Recognition of a Streptomyces DUF3558 Protein by a Helical Minibinder

The starting design is a 64-residue minibinder that lays two helices against a DUF3558 domain-containing protein from Streptomyces.

Target sequence: MYRGPRTTALSAVVLVASLSACGGSEGYTVPQEVCGRKIDPGLLRPLLPEGEKFEAEVTPIGDDMTRCLLSVDGRTELGIREYRDGGEIDAMKFAAENPSRFVNPKKASFGADTVVSDGMALSVNPCTYQGKEGHYILDVSVERFDVSEPDGWREELERFAEAYLPVGMEETGCEE

Starting binder: MSSLKEHLALQDRVIEAVLSGVPGVTPEDRGAAKRFVDSTAPDFSEESYRAAAERFAEELRRRR

Folding the sequences together gives this model.
């Protein structure tokens, strides 16, 4: 039968080929905003694993820190911590003094004083909030507790933190 | 107001106190413990940090 209903097998073949050609699939949509901050989904996606359900949870901690935890399938993958006034810190010196938190720290060229390590980016920036001088501190950390990707996160972490920093400062209320 | 240094120093003291009772802790385990505590504790209190650190220590003992 030339025109049988099974001639739609061409569509099925195309679908199979498309599925086999695709690499990873996150199985969820990476949003354009997390925890009240616009983000670039293309910069966030490489920091997240495959899965079915993405969640962002924002928690105010104390008077001056906002913790944004990004989870996939109930596992926390990335933490974004913003200190409205985290104190005056020399980022590279702080990293050198805390080797268990900062693995292979190096200065980065964005922000006022930024260090990027193999699982954490910390950026310390002058911030005047409602007329009071202080320092906004951004901490972007990979929260996987059994990190298995030895060098797949550093560049992606740096690019994400660089794009996030001006948005985080603006939404926090830092004056120029 | 708490600074970044103050709250991390408290975490570090609590984590070391808890991990001192766990054999074979590596530098990588200490880093992971700090990330776990900082992601799990619901506030800056020592009690919350200890509860989170003890949960991590249980996982380390299970893996050993």
């Amino acid at each position: 039968m030339y025109r049988g209903p099974r001639t739609t097998a061409l569509s099925a073949v195309v679908l199979v080929a498309s599925l086999s050609a695709c690499g990873g699939s996150e199985g969820y949509t990476v949003p354009q905003e997390v925890c009240g901050r616009k983000i670039d989904p293309g910069l966030l996606r490489p920091l997240l694993p495959e899965g079915e359900k993405f969640e962002a949870e924002v928690t105010p901690i104390g008077d001056d820190m906002t913790r944004c935890l990004l989870s996939v399938d109930g596992r926390t993958e990335l933490g974004i911590r913003e200190y409205r006034d985290g104190g005056e810190i020399d980022a590279m010196k702080f990293a050198a003094e805390n080797p268990s938190r900062f693995v292979n720290p190096k200065k980065a060229s964005f922000g006022a004083d930024t260090v990027v390590s193999d699982g954490m980016a910390l950026s310390v920036n002058p911030c005047t909030y409602q007329g009071k001088e202080g320092h906004y501190i951004l901490d972007v950390s990979v929260e996987r507790f059994d990190v298995s990707e030895p060098d797949g996160w550093r560049e992606e972490l740096e690019r994400f933190a660089e794009a996030y920093l001006p948005v985080g400062m603006e939404e926090t209320g830092c004056e120029e | 107001m708490s600074s970044l240094k103050e709250h991390l120093a408290l975490q570090d003291r609590v984590i070391e106190a808890v991990l001192s009772g766990v054999p074979g802790v590596t530098p990588e385990d200490r880093g992971a413990a700090k990330r776990f505590v900082d992601s799990t504790a619901p506030d800056f209190s020592e009690e919350s940090y200890r509860a989170a650190a003890e949960r991590f220590a249980e996982e380390l003992r299970r893996r050993r």

All structures and outcomes here are computed from models of the interface, not measured. Residues named below belong to the target if numbered 61 or higher, and otherwise to the binder.

On the first helix, Leu4 sits among Tyr83, Ile89, Phe94, Leu122 and Ile137, while Leu8 lies against Phe94 and Arg101. Gln11 hydrogen-bonds to that arginine, and Asp12 forms a salt bridge with it. On the second helix, Asp38 pairs with Arg81, and Ser39 hydrogen-bonds to Arg81 and Glu143. Phe44, in the following loop, covers Ile61 and Met65. Each round mutates the incumbent, the best design so far.

Round 1. With methionine in place of Gln11, glutamate in place of Asp12 and tyrosine in place of Lys34, interaction is predicted to be disfavoured. Tyr34 rests on Arg101, but the arginine loses its hydrogen bond from position 11 and its salt bridge from position 12, a plausible cause.

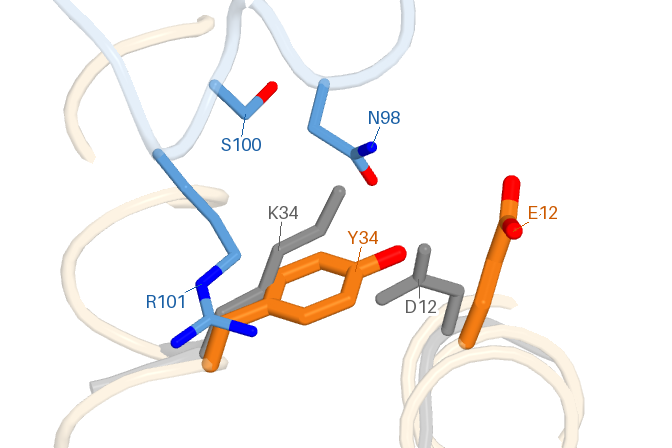
Tyr34 and Glu12 near Asn98, Ser100 and Arg101, with old side chains gray, new ones orange and target residues blue. In every panel, a dashed line is a polar contact in that particular model; the text follows the consensus of the predictions, so the two can differ.

Round 2. The binder bearing aspartate in place of Pro27, glutamate in place of Arg30, threonine in place of Lys34 and leucine in place of Ala41 is predicted to underperform the incumbent badly. Previously, Lys34 engaged Ser100 and Arg101, and the backbone of Ala41 bonded to Arg67. No reliable placement emerges, so contacts cannot explain the loss.

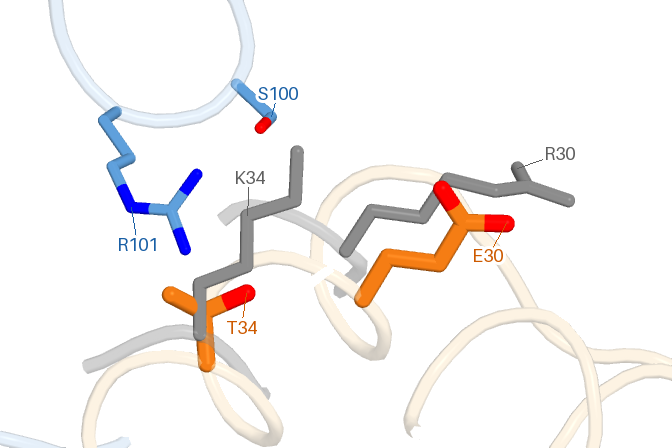
Thr34 and Glu30, shown with Ser100 and Arg101.

Round 3. Threonine in place of Ser3, isoleucine in place of Leu4 and phenylalanine in place of Leu8 render the modelled binder stickier. Thr3 gains contact with Asp64. Ile4 touches fewer hydrophobic neighbours than leucine did, but both it and Thr3 bond to Asp85 through their backbones. Phe8 keeps Phe94 and Arg101 and reaches Met120, suggesting that a ring fills this site better. All three mutations carry forward.

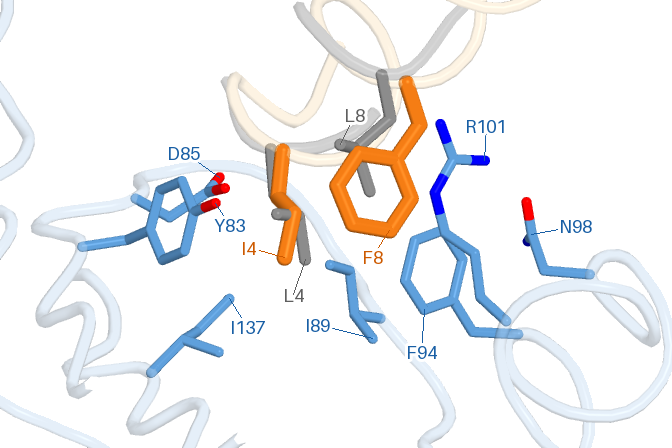
Ile4 and Phe8 with Tyr83, Asp85, Phe94, Arg101 and Ile137.

Round 4. Against the new incumbent, glutamate in place of Phe8, serine in place of Asp12, asparagine in place of Arg35 and leucine in place of Ala41 likely lose heavily on predicted binding. The variant finds no dependable pose. Putting a charge beside Phe94 and removing Arg101's salt-bridge partner may both contribute.

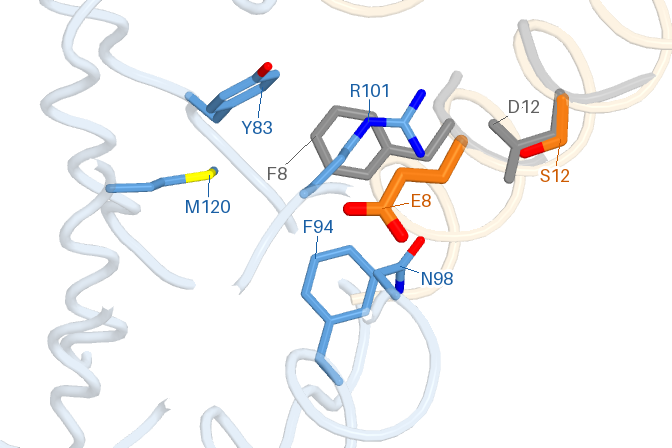
Glu8 and Ser12, laid onto the earlier pose, with Phe94, Arg101 and Met120.

Round 5. The variant with leucine in place of both Phe8 and Phe36 is predicted to bind less favourably than the incumbent. Leu8 no longer reaches Met120, while position 36 gives up only a glancing contact with Phe145. This points toward the ring at position 8, without isolating it.

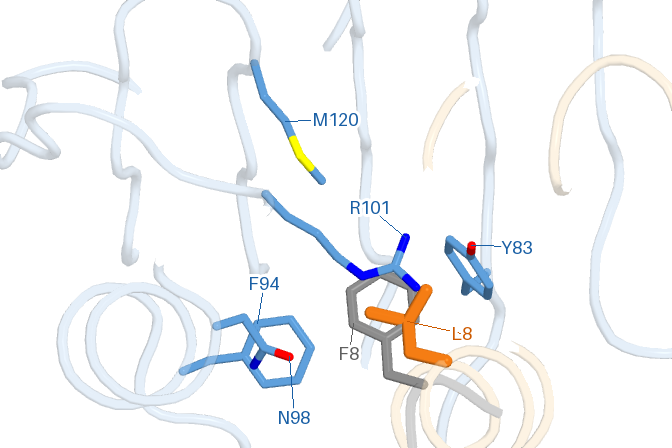
Leu8 with Phe94, Arg101 and Met120.

Round 6. With tyrosine in place of Ile4, glutamate in place of Ser39 and leucine in place of both Ala41 and Phe44, modelled interaction is disfavoured. Tyr4 makes broader contact and bonds to Asp139, but the binder shifts. Glu39 abandons Arg81 and Glu143 for Thr76, Leu44 loses Met65, and Lys34 leaves its partners. Gains in one pocket apparently fail to repay losses elsewhere.

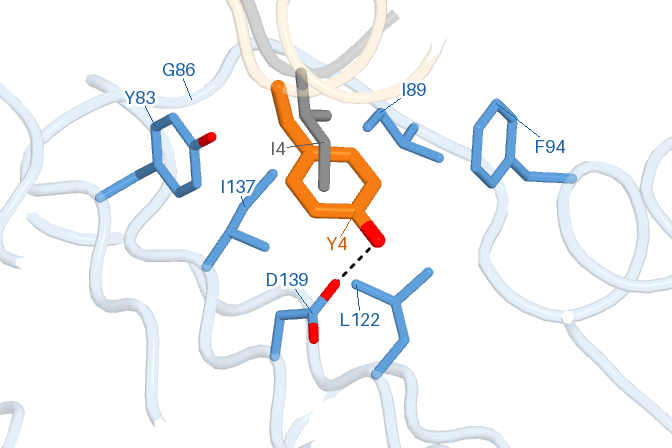
Tyr4 with Tyr83, Phe94, Ile137 and Asp139.

Round 7. The binder bearing valine in place of Ser2 and leucine in place of Ser39 is predicted to underperform the incumbent. Val2 trades a hydrogen bond to Asp85 for a backbone bond to Asp64. Leu39 touches Thr76 and Glu143 but lacks the hydroxyl that bonded to Arg81 and Glu143, probably a drawback among charged neighbours.

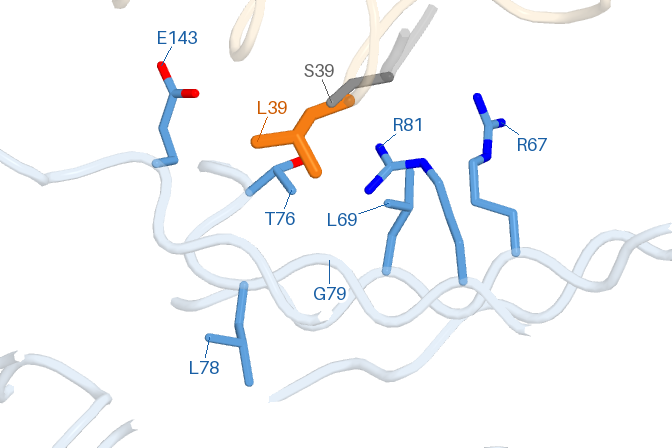
Leu39 with Thr76, Arg81 and Glu143.

Round 8. Isoleucine in place of Met1, glutamate in place of Asp12 and alanine in place of both Ser39 and Pro42 make the modelled binder less sticky. Positions 1 and 42 had little contact to lose. Ala39 only grazes serine's former partners, and Glu12 again misses Arg101, so the bridge may depend on aspartate's shorter reach. Asp38 switches its own bridge from Arg81 to Arg101.

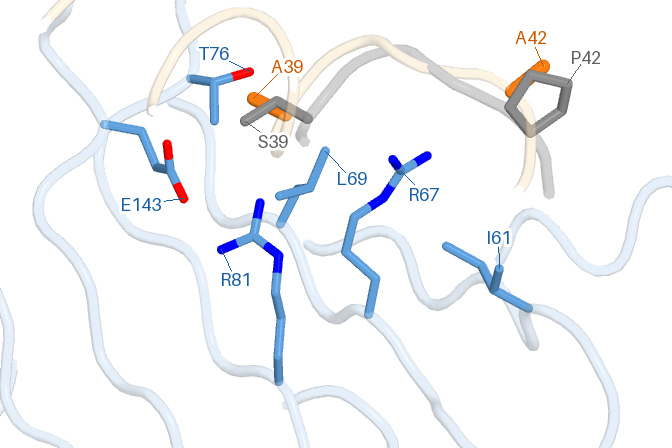
Ala39 and Ala42 with Ile61, Arg81 and Glu143.

Round 9. Tryptophan in place of Lys5, methionine in place of Phe36, asparagine in place of Asp43 and histidine in place of Phe44 likely tie with the incumbent on predicted binding. Trp5 keeps Ile89 and Phe94 but exchanges a bond to the Glu88 backbone for contact with Glu97. His44 exchanges Met65 for a bond to Asp64. The trades seem to cancel, and the incumbent stays.

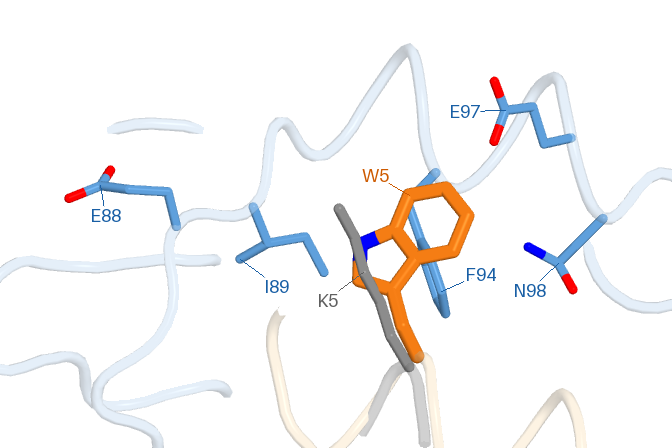
Trp5 with Glu88, Ile89, Phe94 and Glu97.

Round 10. The variant with leucine in place of Lys34 and glutamate in place of Pro42 is predicted to bind more favourably than the incumbent. Leu34 forfeits the hydrogen bond to Ser100 but still lies against Arg101, probably benefiting from the removal of a neighbouring positive charge. Glu42 only brushes the target, while His7 gains contacts with Ile61, Asp64 and Met65. Both mutations carry forward.

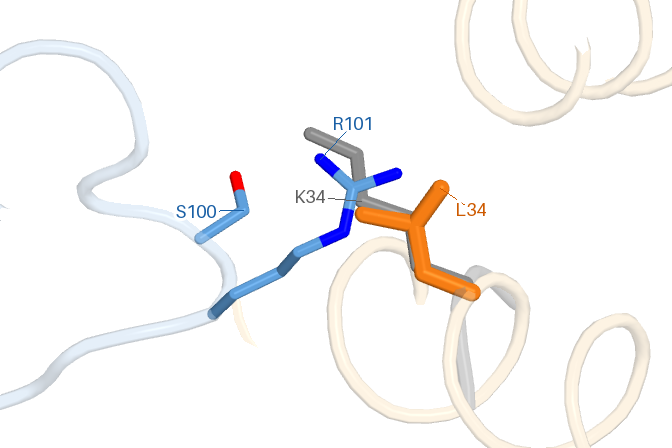
Leu34 with Ser100 and Arg101.

Round 11. With tyrosine in place of Asp38 and aspartate in place of Ala41, interaction is predicted to be strongly disfavoured. Asp41 preserves the backbone bond to Arg67. Tyr38 bonds to Tyr83 and Asp139 but loses its own bond to Arg67 and the salt bridge to Arg81, suggesting that a small acid suits this basic patch better.

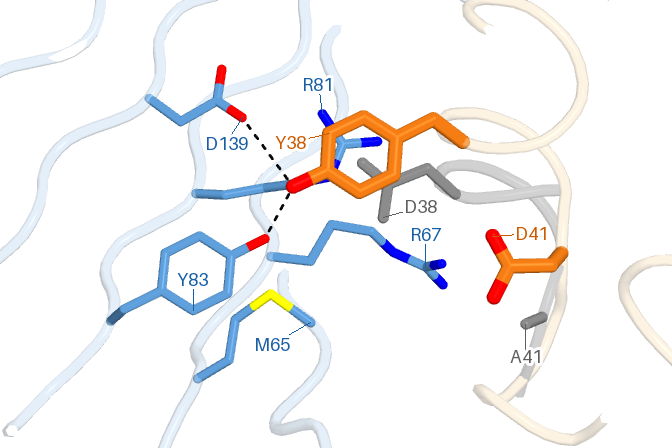
Tyr38 and Asp41 with Arg67, Arg81, Tyr83 and Asp139.

Round 12. The binder bearing tyrosine in place of Phe8 and glutamine in place of Ser39 is predicted to fall far behind the incumbent. Tyr8 retains the ring's contacts, which now include Asn98. Gln39 keeps a bond to Glu143 but leaves Leu69 and Arg81, and His7 loses Ile61 and Asp64. These changes do not clearly explain so large a decline.

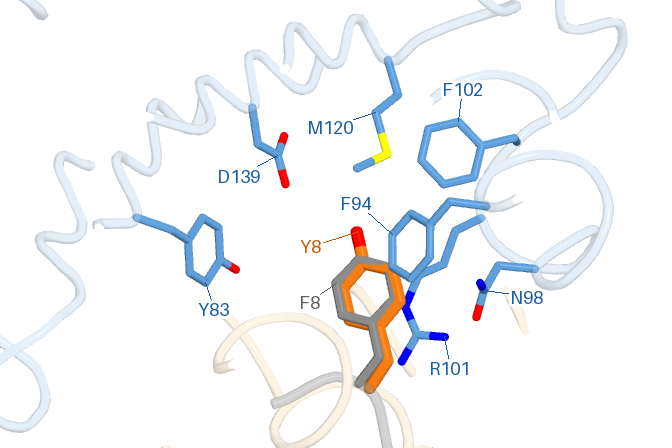
Tyr8 with Phe94, Asn98, Arg101 and Met120.

Round 13. Alanine in place of Ser2, tryptophan in place of Ser39 and isoleucine in place of Ala41 leave the modelled binder less sticky. Ala2 gains a backbone bond to Asp64, and Ile41 keeps the one to Arg67. Trp39 spans Leu69, Thr76 and Glu143, bonding to the last, but loses Arg81. His7 also sheds contacts, so the cause is uncertain.

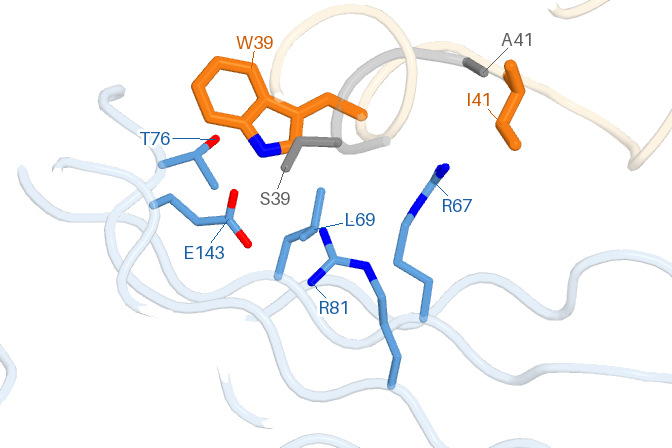
Trp39 and Ile41 with Arg67, Leu69, Thr76 and Glu143.

Round 14. Against the incumbent, arginine in place of Ser2, proline in place of Ser39 and threonine in place of Ser45 likely lose on predicted binding. Arg2 and Thr45 make no lasting contact. Pro39 cannot donate hydrogen bonds and may distort the helix end. The binder shifts, and Asp38 no longer nestles against Arg81.

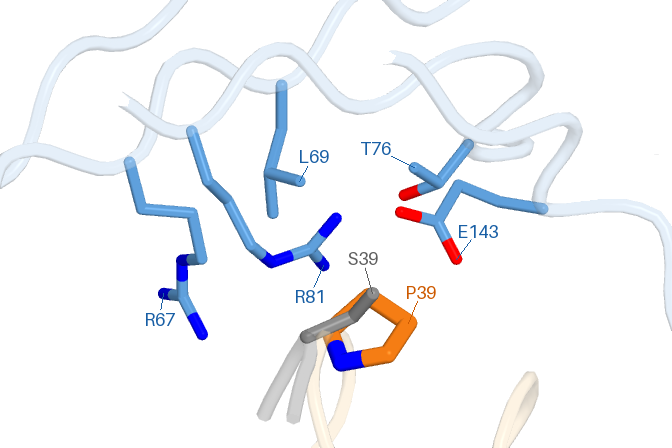
Pro39 with Leu69, Arg81 and Glu143.

Round 15. The variant with leucine in place of both Phe8 and Gln11 is predicted to bind far less favourably than the incumbent. Leu8 loses Asn98, and both positions lose hydrogen bonds to Arg101. Together with round 1, this suggests that the arginine needs polar partners as well as hydrophobic cover.

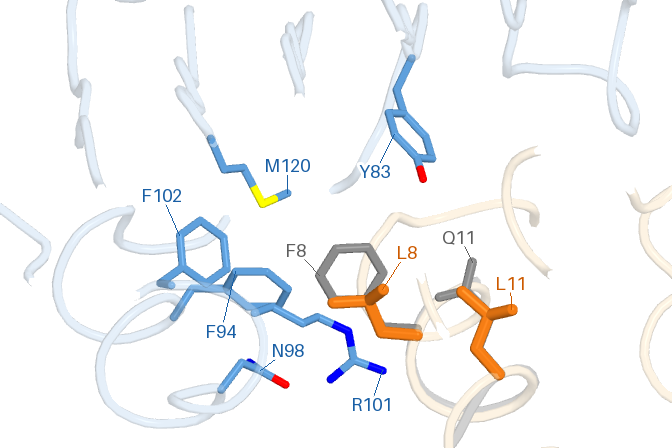
Leu8 and Leu11 with Phe94, Asn98 and Arg101.

Round 16. With phenylalanine in place of Ile4, tryptophan in place of Gln11, asparagine in place of Gly31 and glutamine in place of Ser39, modelled interaction is strongly disfavoured. Phe4 adds Leu122, and Asn31 remains peripheral. The binder shifts, Trp11 loses the bond to Arg101, and Gln39 touches only Thr76. Extra bulk apparently cannot replace the missing hydrogen bonds.

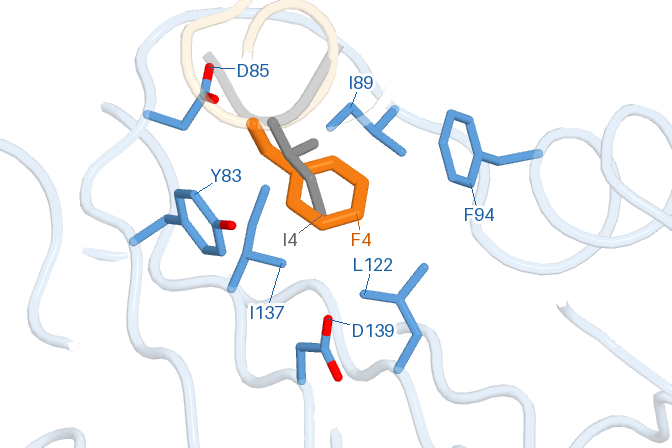
Phe4 with Tyr83, Phe94, Leu122 and Ile137.

Round 17. The binder bearing alanine in place of Gly31, glutamine in place of Ser39, isoleucine in place of Ala41 and arginine in place of Ala51 is predicted to outperform the incumbent. Gln39 gives up Arg81 but lies across Leu69 and Thr76 and bonds to both the side chain and backbone of Glu143. Its own backbone bonds to Arg67, as does that of Ile41. Ala31 and Arg51 make no steady contact, though alanine may stabilise the second helix. Glutamine fitted less fully in rounds 12 and 16, so its value seems to depend on context. All four mutations are kept.

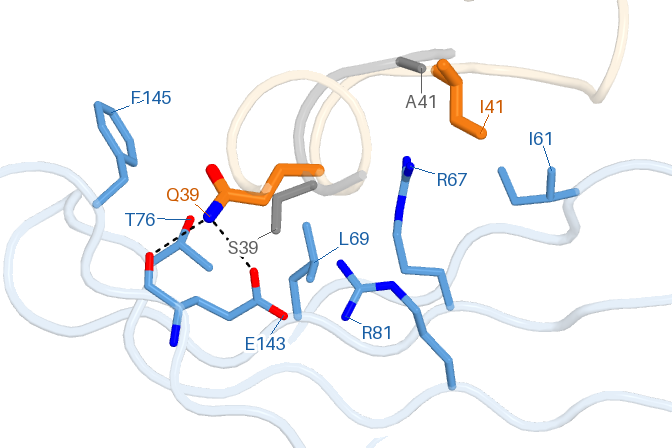
Gln39 and Ile41 with Arg67, Leu69, Thr76 and Glu143.

The best design combines rounds 3, 10 and 17. It has a confidently modelled interface and is predicted to bind far better than the start.

Final binder: MSTIKEHFALQDRVIEAVLSGVPGVTPEDRAAALRFVDQTIEDFSEESYRRAAERFAEELRRRR

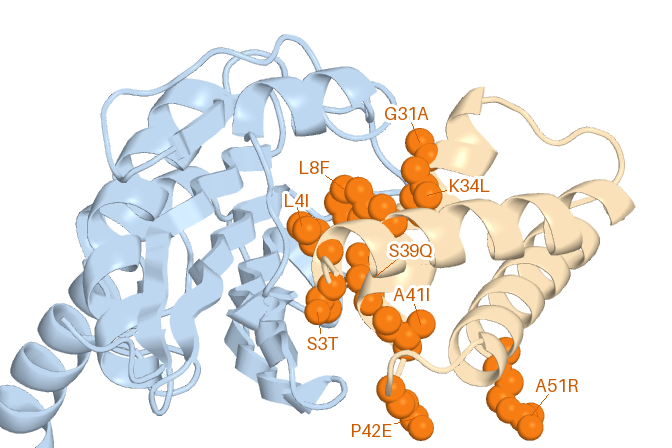
The final complex, target pale blue and binder pale orange, with side chains that differ from the start as orange spheres.

For this target, the predictions favour a compact hydrophobic residue at position 4 and phenylalanine at position 8, both against Phe94, with the backbone at positions 3 and 4 bonded to Asp85. Around Arg101, they favour glutamine at 11, aspartate at 12 and an uncharged leucine at 34. At the other anchor, they favour aspartate at 38 beside Arg81, a backbone that bonds to Arg67, and serine or a well-seated glutamine at 39 to engage Glu143.

Because mutations always came in groups, these preferences remain inferences. The predictions argue against stripping Arg101 of its polar partners, enlarging position 4 or 38 to an aromatic ring, and placing a nonpolar or acidic side chain at 39.